The target was nitrogen regulatory protein.

Target sequence: MTLETILPPERALFGVPGGSKKRVLEFFSTFIAQNTPSLDSQEVFARLIGRERLGSTGIGNGVAIPHARSPHCHSPVAAFLQLAEPIDFDAIDGEPVDLVFVLLVPEEADDTHLALLSQVASIMNDVDTRVALRKSNSQRELHERLIEAIRRQTPTPL

Starting nanobody, numbered sequentially along the chain: QWQLVESGGGLVQAGGSLRLSCTASGFTFSINNMGWYRQTAGNEREWVAFITFNRNTAYADSVKGRFTISRDNAKNTVYLQMNSLKPEDTAVYYCATAGGGYGGRLSWGQGTPVTVSS

Predicted complex (target, then binder):
């Protein structure tokens, strides 16, 4: 599996309601459960918030990568949220976050699932990628630019 | 000149229904995600419902099962069907979209007031 295959167009969301870290994670949890029958919104939210309590997933430059294991997640699920307003995410550089890349993995995830998280971080650390994503004007355009970045930044893993 | 115009608000008794409309102009509606928000006095606007350009939806927990967001791309209009209304649904309702020269930031309508009496 590749990051491209687990990030379909319907999970690259543009103009997403912001407000706070809690509200953004609630929004995602509601959205993904309504669109993925095996997932439960309250459980997904609890897992994401539980992970955030161990330390913020705000990696800087307006980016967060919320991630969690879920017992009802049968294969990795990725989503990308471009927030309508930047929010405080307690990021390591103190800057507000407007780009949120979410990754859910199975409870029994192995090293191949950890490689996905590393790929997400690598893609989002590229300045040209962040600029291109922020210039998007629609969900379709956001997804196209994200797939381009994935393809450009994802050599064959060792 | 992106414009969003909400309509359909008013006074309704608890348990009643209203259908809000938001008509868009000045942009390509069919490729834009749309949202409904509401605001009570002294509070920040809160998200209510969201619909993508390809009709995937999400709802705030407080309205799930009672409100339905939909869109008619031929009319450049997004709707909010509000059923089983409660006094706590009293607010000014706004529609919103992103991409109007503000990147991912929202453009807003002027709002339509809704009052639900007990």
């Amino acid at each position: 599996m590749t990051l491209e295959t687990i990030l379909p167009p319907e999970r690259a969301l543009f103009g997403v309601p912001g407000g706070s870290k809690k509200r953004v994670l609630e929004f995602f949890s509601t959205f993904i459960a309504q669109n993925t029958p095996s997932l439960d919104s309250q459980e997904v939210f609890a897992r994401l918030i539980g992970r955030e309590r161990l330390g913020s997933t705000g990696i800087g430059n307006g980016v967060a990568i919320p991630h969690a294991r879920s017992p009802h997640c049968h294969s990795p699920v990725a989503a990308f949220l471009q927030l309508a307003e930047p929010i405080d995410f307690d990021a390591i550089d103190g800057e507000p976050v407007d780009l949120v890349f979410v990754l859910l993995v199975p409870e029994e995830a192995d090293d191949t699932h950890l490689a996905l998280l590393s790929q997400v971080a690598s893609i989002m650390n590229d300045v040209d990628t962040r600029v291109a994503l922020r210039k998007s004007n629609s969900q379709r355009e956001l997804h196209e630019r994200l797939i381009e970045a994935i393809r450009r930044q994802t050599p064959t893993p060792l | 000149q992106w414009q969003l115009v909400e309509s359909g608000g008013g006074l309704v008794q608890a348990g009643g229904s209203l259908r809000l409309s938001c008509t868009a102009s000045g942009f390509t509606f069919s490729i834009n995600n749309m949202g409904w928000y509401r605001q009570t006095a002294g509070n920040e606007r809160e998200w209510v419902a969201f619909i993508t350009f390809n009709r995937n939806t999400a709802y705030a927990d407080s309205v799930k099962g009672r409100f339905t967001i939909s869109r008619d791309n031929a009319k450049n209009t997004v709707y909010l069907q509000m059923n089983s209304l409660k006094p706590e649904d009293t607010a000014v309702y706004y529609c919103a979209t992103a991409g109007g020269g503000y990147g991912g930031r929202l453009s807003w309508g002027q709002g339509t007031p809704v009052t639900v009496s007990s």

All structures and binding effects described here were computed, not measured.

## Candidate 1: arginine 105 to serine

Arg105, in the binder's CDR3 loop, only grazed target Ala84. With arginine 105 to serine, the binder was predicted to grip the target far worse, and the starting design remained the parent. The variant could not be placed on the target with confidence. So faint a contact does not explain so large a loss; the arginine may have helped to shape the loop.

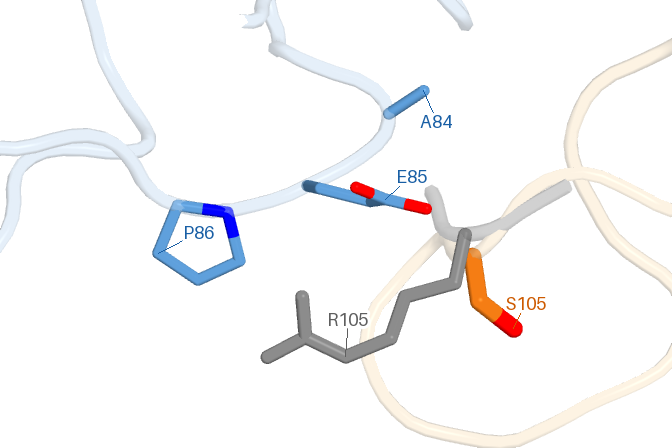
Arginine 105 to serine, with the old side chain in gray, the new one in orange, and target Ala84, Glu85 and Pro86 in blue. Each close-up shows one of several predicted models, with close polar atoms joined by dashes; the text goes by what most predictions agree on, which may be fewer bonds.

## Candidate 2: alanine 98 to isoleucine

The methyl group of binder Ala98, in CDR3, rested against Phe14 on a target strand. The modelled complex bearing alanine 98 to isoleucine was likely far looser than the parent's, and the substitution was dropped. No reliable binding arrangement emerged. Isoleucine is hydrophobic enough to suit an aromatic ring, so the trouble probably lay in fitting its branched side chain.

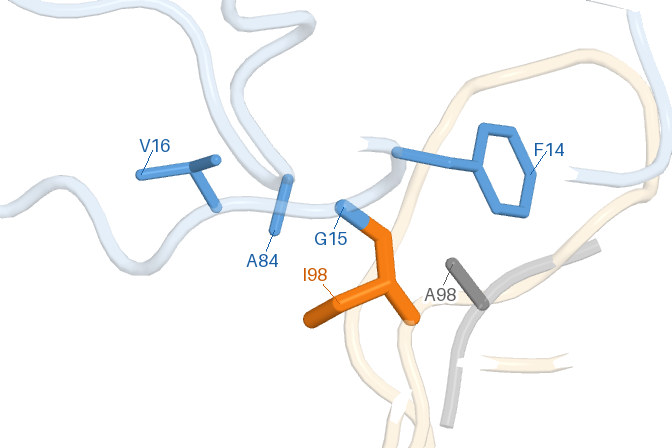
Alanine 98 to isoleucine, with target Phe14, Gly15, Val16 and Ala84.

## Candidate 3: isoleucine 31 to threonine

Binder Ile31, in CDR1, lightly brushed target Ser138 and Arg140. Isoleucine 31 to threonine sent predicted binding up against the parent, and this candidate became the new parent. Thr31 kept only the faint touch on Ser138, so no added contact explains the gain. A smaller side chain with a hydroxyl may sit more comfortably than a hydrocarbon beside this polar stretch of the target.

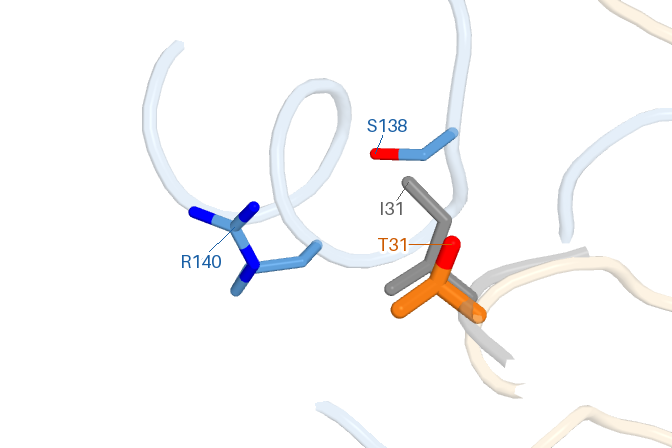
Isoleucine 31 to threonine, beside target Ser138 and Arg140.

## Candidate 4: glycine 104 to isoleucine

Gly104, in the binder's CDR3, lay just within reach of target Phe14, Gly15, Gln82, Leu83, Ala84 and Ser136. Versus the parent, glycine 104 to isoleucine was computed to bind worse and was not kept. Ile104 packed against target Phe14, Gln82 and Ala84, while binder Asn56 lost its packing on target Asn35. The added bulk may have shifted the binder or strained the loop, costing more than the new contacts returned.

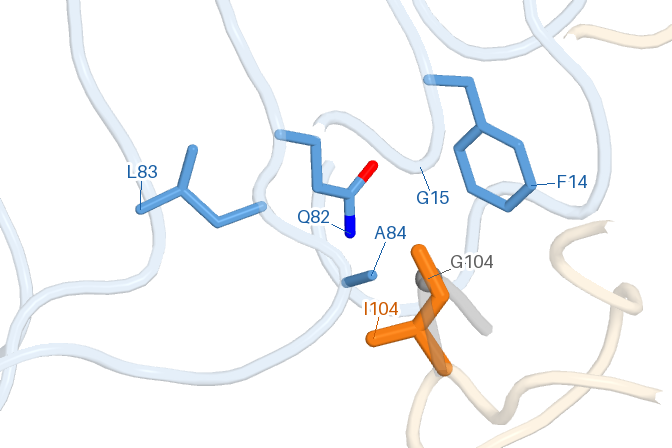
Glycine 104 to isoleucine, among target Phe14, Gly15, Gln82, Leu83 and Ala84.

## Candidate 5: alanine 98 to tyrosine

Alanine 98 to tyrosine put an aromatic ring at the CDR3 position where the binder met target Phe14. Predicted binding strength for the variant seemed far lower than for the parent, which stayed in place. The variant had no dependable position on the target. Aromatic rings can stack favorably, but a space fitted to a methyl group probably left no room for that.

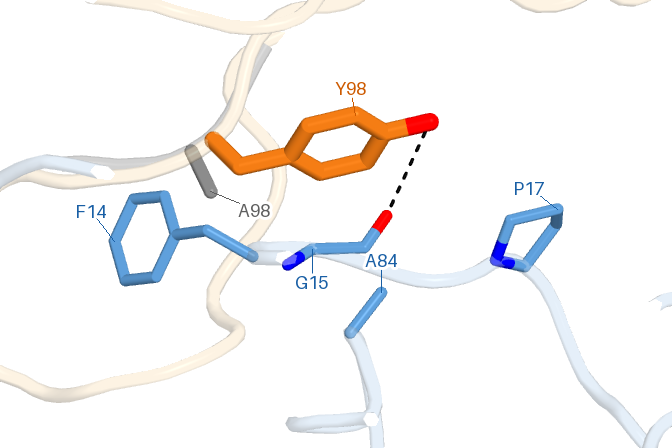
Alanine 98 to tyrosine, with target Phe14, Gly15, Pro17 and Ala84.

## Candidate 6: phenylalanine 53 to arginine

Binder Phe53, in CDR2, leaned on Gln139 in a target helix. Relative to the parent, phenylalanine 53 to arginine made the nanobody a better binder in the prediction, and it was carried forward with Thr31. Arg53 still lay against Gln139. Elsewhere, the backbone of binder Thr57 gained a hydrogen bond to target Gln34, and binder Asn56 stopped packing against target Asn35. Arginine can pack with its long stem while presenting a charged tip to water, which may suit this polar site better than a phenyl ring.

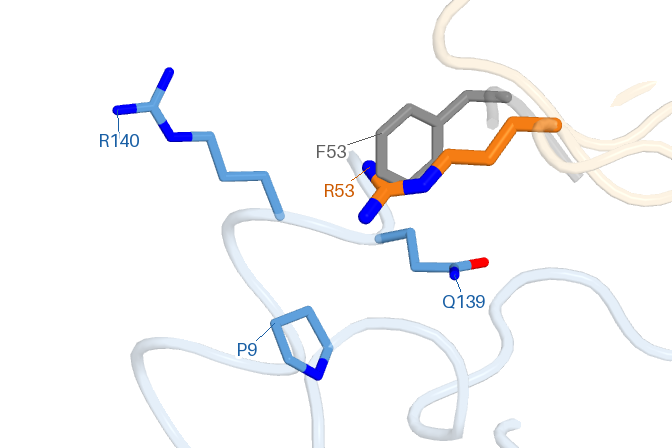
Phenylalanine 53 to arginine, near target Pro9, Gln139 and Arg140.

## Candidate 7: alanine 98 to isoleucine

Alanine 98 to isoleucine was tried again, now in the parent carrying Arg53, where binder Ala98 still contacted target Phe14. With this substitution, the binder was expected to hold the target far less well, and alanine was retained. Once more, no trustworthy complex was obtained. The change in CDR2 had apparently done nothing to make room at this CDR3 position.

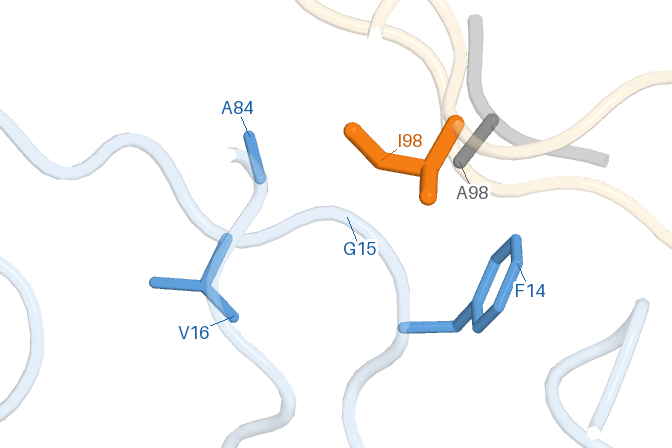
Alanine 98 to isoleucine, shown against target Phe14, Gly15, Val16 and Ala84.

## Candidate 8: glycine 99 to leucine

Binder Gly99, in CDR3, made glancing contact with target Phe14 and Asn137. The complex bearing glycine 99 to leucine was predicted to be much looser than the parent's, and the candidate was set aside. Leu99 found no lasting partner on the target. Glycine permits close approaches and backbone angles that other residues resist, and the loop may have needed either here.

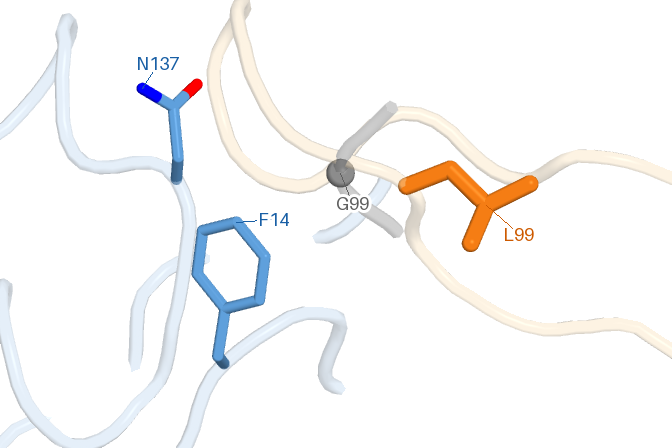
Glycine 99 to leucine, with target Phe14 and Asn137.

## Candidate 9: alanine 98 to serine

Alanine 98 to serine added a hydroxyl to the small binder side chain lying against target Phe14. Computed binding went down relative to the parent, which was kept. Ser98 still packed against Phe14, but other CDR3 contacts shifted. Binder Tyr102 settled against target Lys135, binder Gly103 formed a backbone-to-backbone hydrogen bond with target Ser136, and binder Gly101 lost its backbone hydrogen bond to target Asn137.

The loss was milder than with isoleucine or tyrosine. Serine was probably small enough to fit, but less suited than alanine to a nonpolar ring.

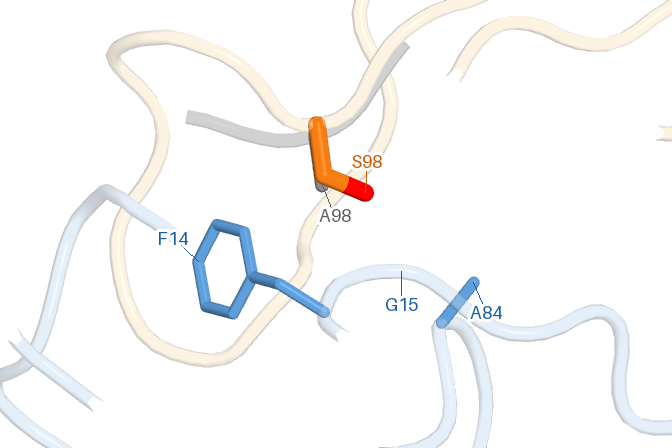
Alanine 98 to serine, beside target Phe14, Gly15 and Ala84.

## Candidate 10: threonine 57 to glycine

Binder Thr57, in CDR2, hydrogen-bonded through its backbone to Gln34 on a target helix. Versus the parent, threonine 57 to glycine was predicted to bind worse and was discarded. Gly57 kept that bond. In CDR3, binder Gly103 gained a bond from its backbone to that of target Ser136, while binder Gly101 lost its backbone bond to target Asn137. Threonine favors an extended backbone, so glycine may have left this segment too flexible.

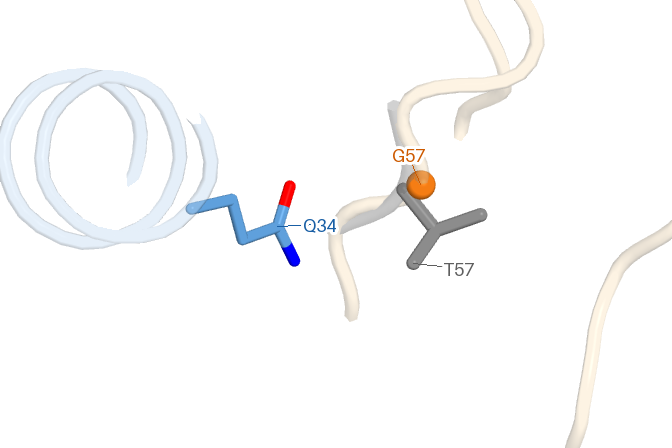
Threonine 57 to glycine, with target Gln34.

## Candidate 11: threonine 57 to asparagine

Threonine 57 to asparagine placed a different polar side chain on the binder residue whose backbone bonded to target Gln34. Modelled binding strength seemed far lower than for the parent, so threonine stayed. Asn57 lacked the hydrogen bond and only skimmed target Thr30 and Gln34. Together with the glycine result, this suggested that threonine's branching close to the backbone helped hold the segment in a useful shape.

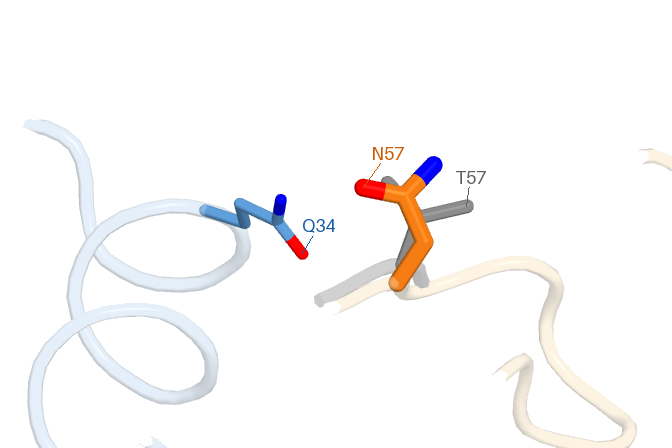
Threonine 57 to asparagine, with target Gln34.

## Candidate 12: glycine 104 to tyrosine

Binder Gly104 lightly touched the target at Phe14, Gly15, Ser136 and the stretch from Gln82 to Ala84. Relative to the parent, glycine 104 to tyrosine was predicted to make a far poorer binder, and it was not adopted. No convincing placement on the target was found. Isoleucine had been unfavorable here and the larger tyrosine was more so, consistent with a part of CDR3 that has little room for a side chain.

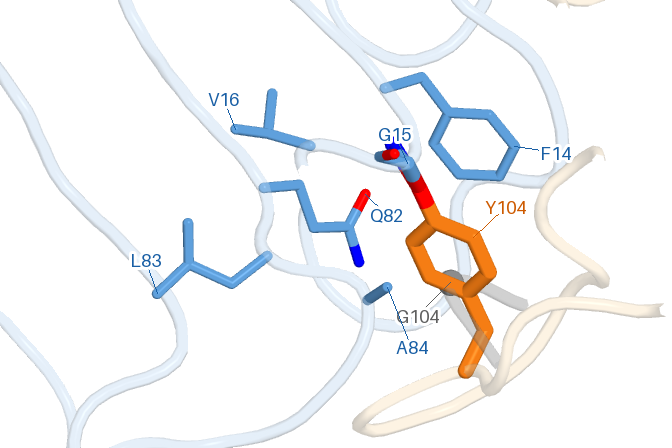
Glycine 104 to tyrosine, among target Phe14, Gly15, Val16, Gln82, Leu83 and Ala84.

## Candidate 13: threonine 52 to methionine

Thr52, in the binder's CDR2, was in marginal contact with target Leu13 and Phe31. With threonine 52 to methionine, the binder's computed grip was far worse, and the parent was unchanged. The variant's position was too uncertain to assign contacts. Although those target neighbors are hydrophobic, methionine may have been too long for the gap, or the loop may have relied on threonine for its shape.

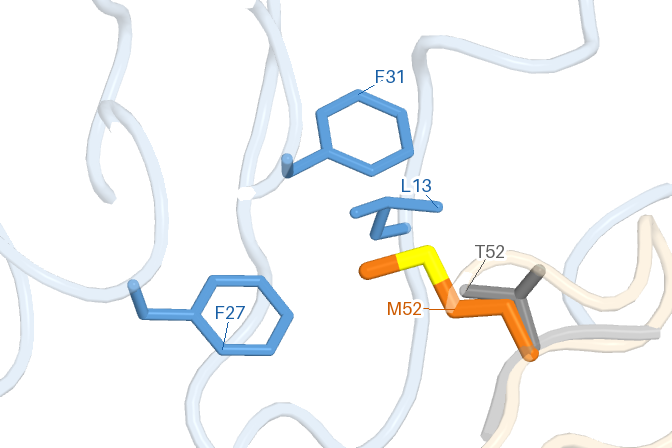
Threonine 52 to methionine, with the variant laid onto the parent's pose beside target Leu13, Phe27 and Phe31.

## Candidate 14: leucine 106 to histidine

Binder Leu106, in CDR3, sat against target Ala84. The modelled complex bearing leucine 106 to histidine was likely far looser than the parent's, and leucine was retained. The variant did not settle into a credible bound arrangement. Leucine against alanine is a simple hydrophobic contact, which a flat, polar imidazole ring probably could not reproduce.

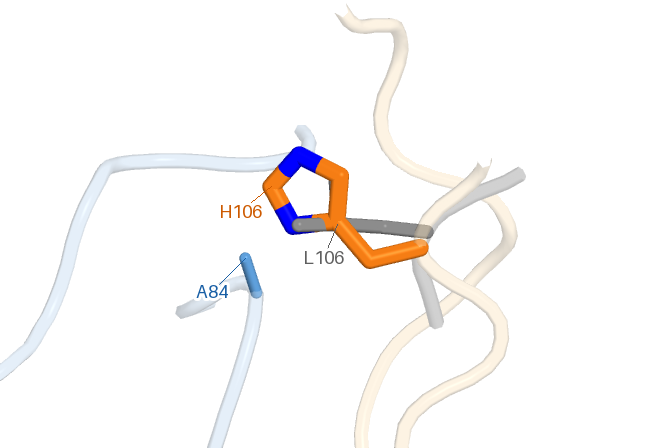
Leucine 106 to histidine, next to target Ala84.

## Candidate 15: alanine 58 to valine

Binder Ala58, in CDR2, packed against Phe27 on a target helix. Alanine 58 to valine moved predicted binding up from the parent, and it joined Thr31 and Arg53 in the new parent. Val58 held the contact with Phe27 and also reached target Thr30, about a turn along the helix. Its extra methyl groups probably filled spare room against the helix face.

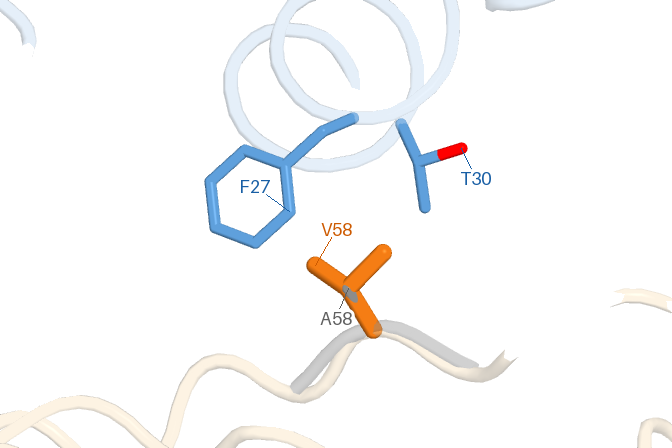
Alanine 58 to valine, with target Phe27 and Thr30.

## Candidate 16: phenylalanine 50 to leucine

The ring of binder Phe50, in CDR2, lay against target Gly15, Val16, Pro17 and Phe27. Versus the parent, phenylalanine 50 to leucine was expected to bind far worse and was dropped. Its bound geometry could not be established with confidence. Leucine is also hydrophobic, so the loss suggested that a broad, flat ring was needed to span the target's loop and the neighboring helix.

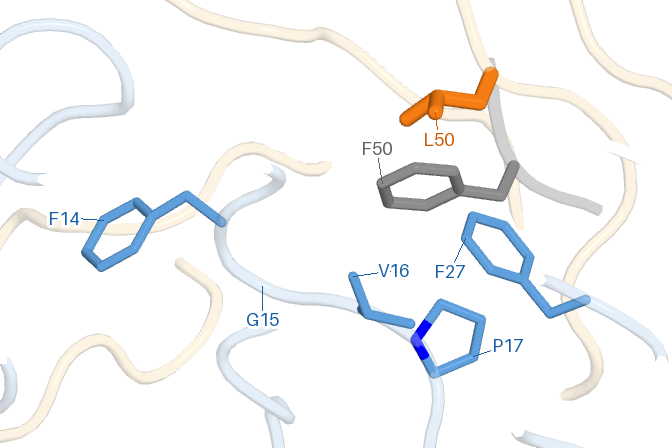
Phenylalanine 50 to leucine, among target Phe14, Gly15, Val16, Pro17 and Phe27.

## Candidate 17: glycine 101 to alanine

Binder Gly101, in CDR3, made only slight contact with target Asn137 in this parent. Predicted binding strength for the glycine 101 to alanine variant seemed far lower, and the parent stood. Ala101 had no consistent target contact. Binder Phe50 also lost its packing on target Val16, as did binder Arg53 on target Gln139. Such distant effects from one methyl group suggested that a change in loop shape had altered how the whole binder sat.

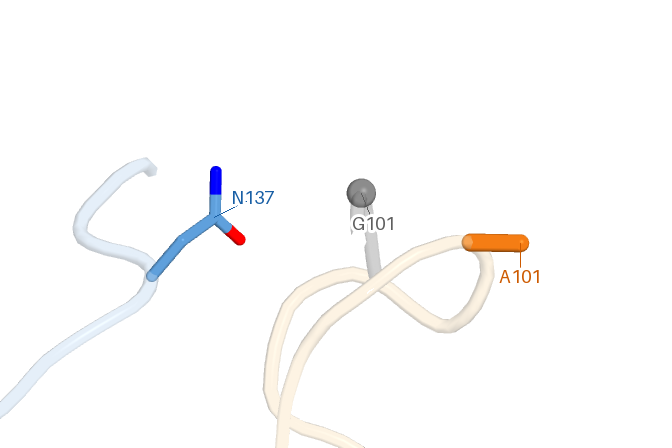
Glycine 101 to alanine, with target Asn137.

## Candidate 18: asparagine 54 to lysine

Binder Asn54, in CDR2, just reached Glu10 in a target loop. Relative to the parent, asparagine 54 to lysine made a far poorer binder in the computation and was not kept. Lys54 formed no stable contact with the target, despite the opposite charge on Glu10. The contacts leave the size of the loss unexplained, though asparagine often supports tight turns and may have done so here.

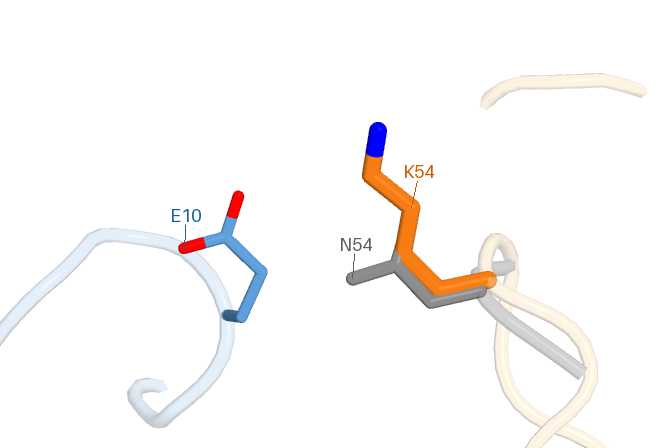
Asparagine 54 to lysine, with target Glu10.

## The resulting design and what the target favors

The best design was candidate 15, carrying isoleucine 31 to threonine, phenylalanine 53 to arginine and alanine 58 to valine. It was predicted to bind far better than the starting nanobody, and its interface was modelled with confidence.

Final sequence: QWQLVESGGGLVQAGGSLRLSCTASGFTFSTNNMGWYRQTAGNEREWVAFITRNRNTVYADSVKGRFTISRDNAKNTVYLQMNSLKPEDTAVYYCATAGGGYGGRLSWGQGTPVTVSS

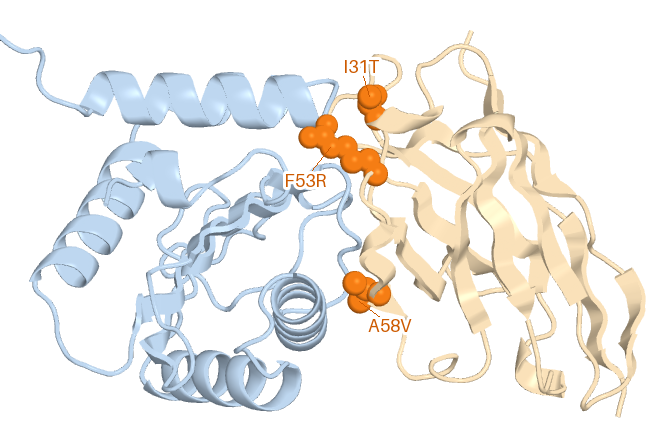
The whole final complex, with the target in pale blue, the binder in pale orange and the side chains that differ from the start as orange spheres.

The predictions favored a closely fitted hydrophobic center. Binder Trp47 and Phe50 covered target Pro17 and Phe27, and position 50 preferred its aromatic ring to leucine. Binder Val58 met target Phe27 and Thr30, binder Ala98 met target Phe14, and binder Leu106 met target Ala84. The preferred size depended on the site: position 58 gained from growing to valine, whereas position 98 did best small and nonpolar.

Polar residues surrounded this center. Binder Asn33 hydrogen-bonded to the target's Phe14 backbone and Gln139, and binder Asn56 to target Gln34 and Asn35. The backbones of binder Thr57 and Gly103 bonded to target Gln34 and Asn137, respectively. Near target Ser138 and Gln139, binder Thr31 and Arg53 were favored over the hydrophobic residues they replaced. Binder Asn33, Trp47, Asn56 and Gly103 were never varied, so their roles rest on modelled contacts alone. A possible repulsion between binder Asp61 and target Glu26 also went untested.

The predictions argued against adding side chains at binder Gly99, Gly101 or Gly104, adding bulk at position 98, or placing polar groups at 98 or 106. They also favored keeping binder Thr52, Asn54, Thr57 and Arg105, whose side chains made little contact with the target but may have held the loops in shape.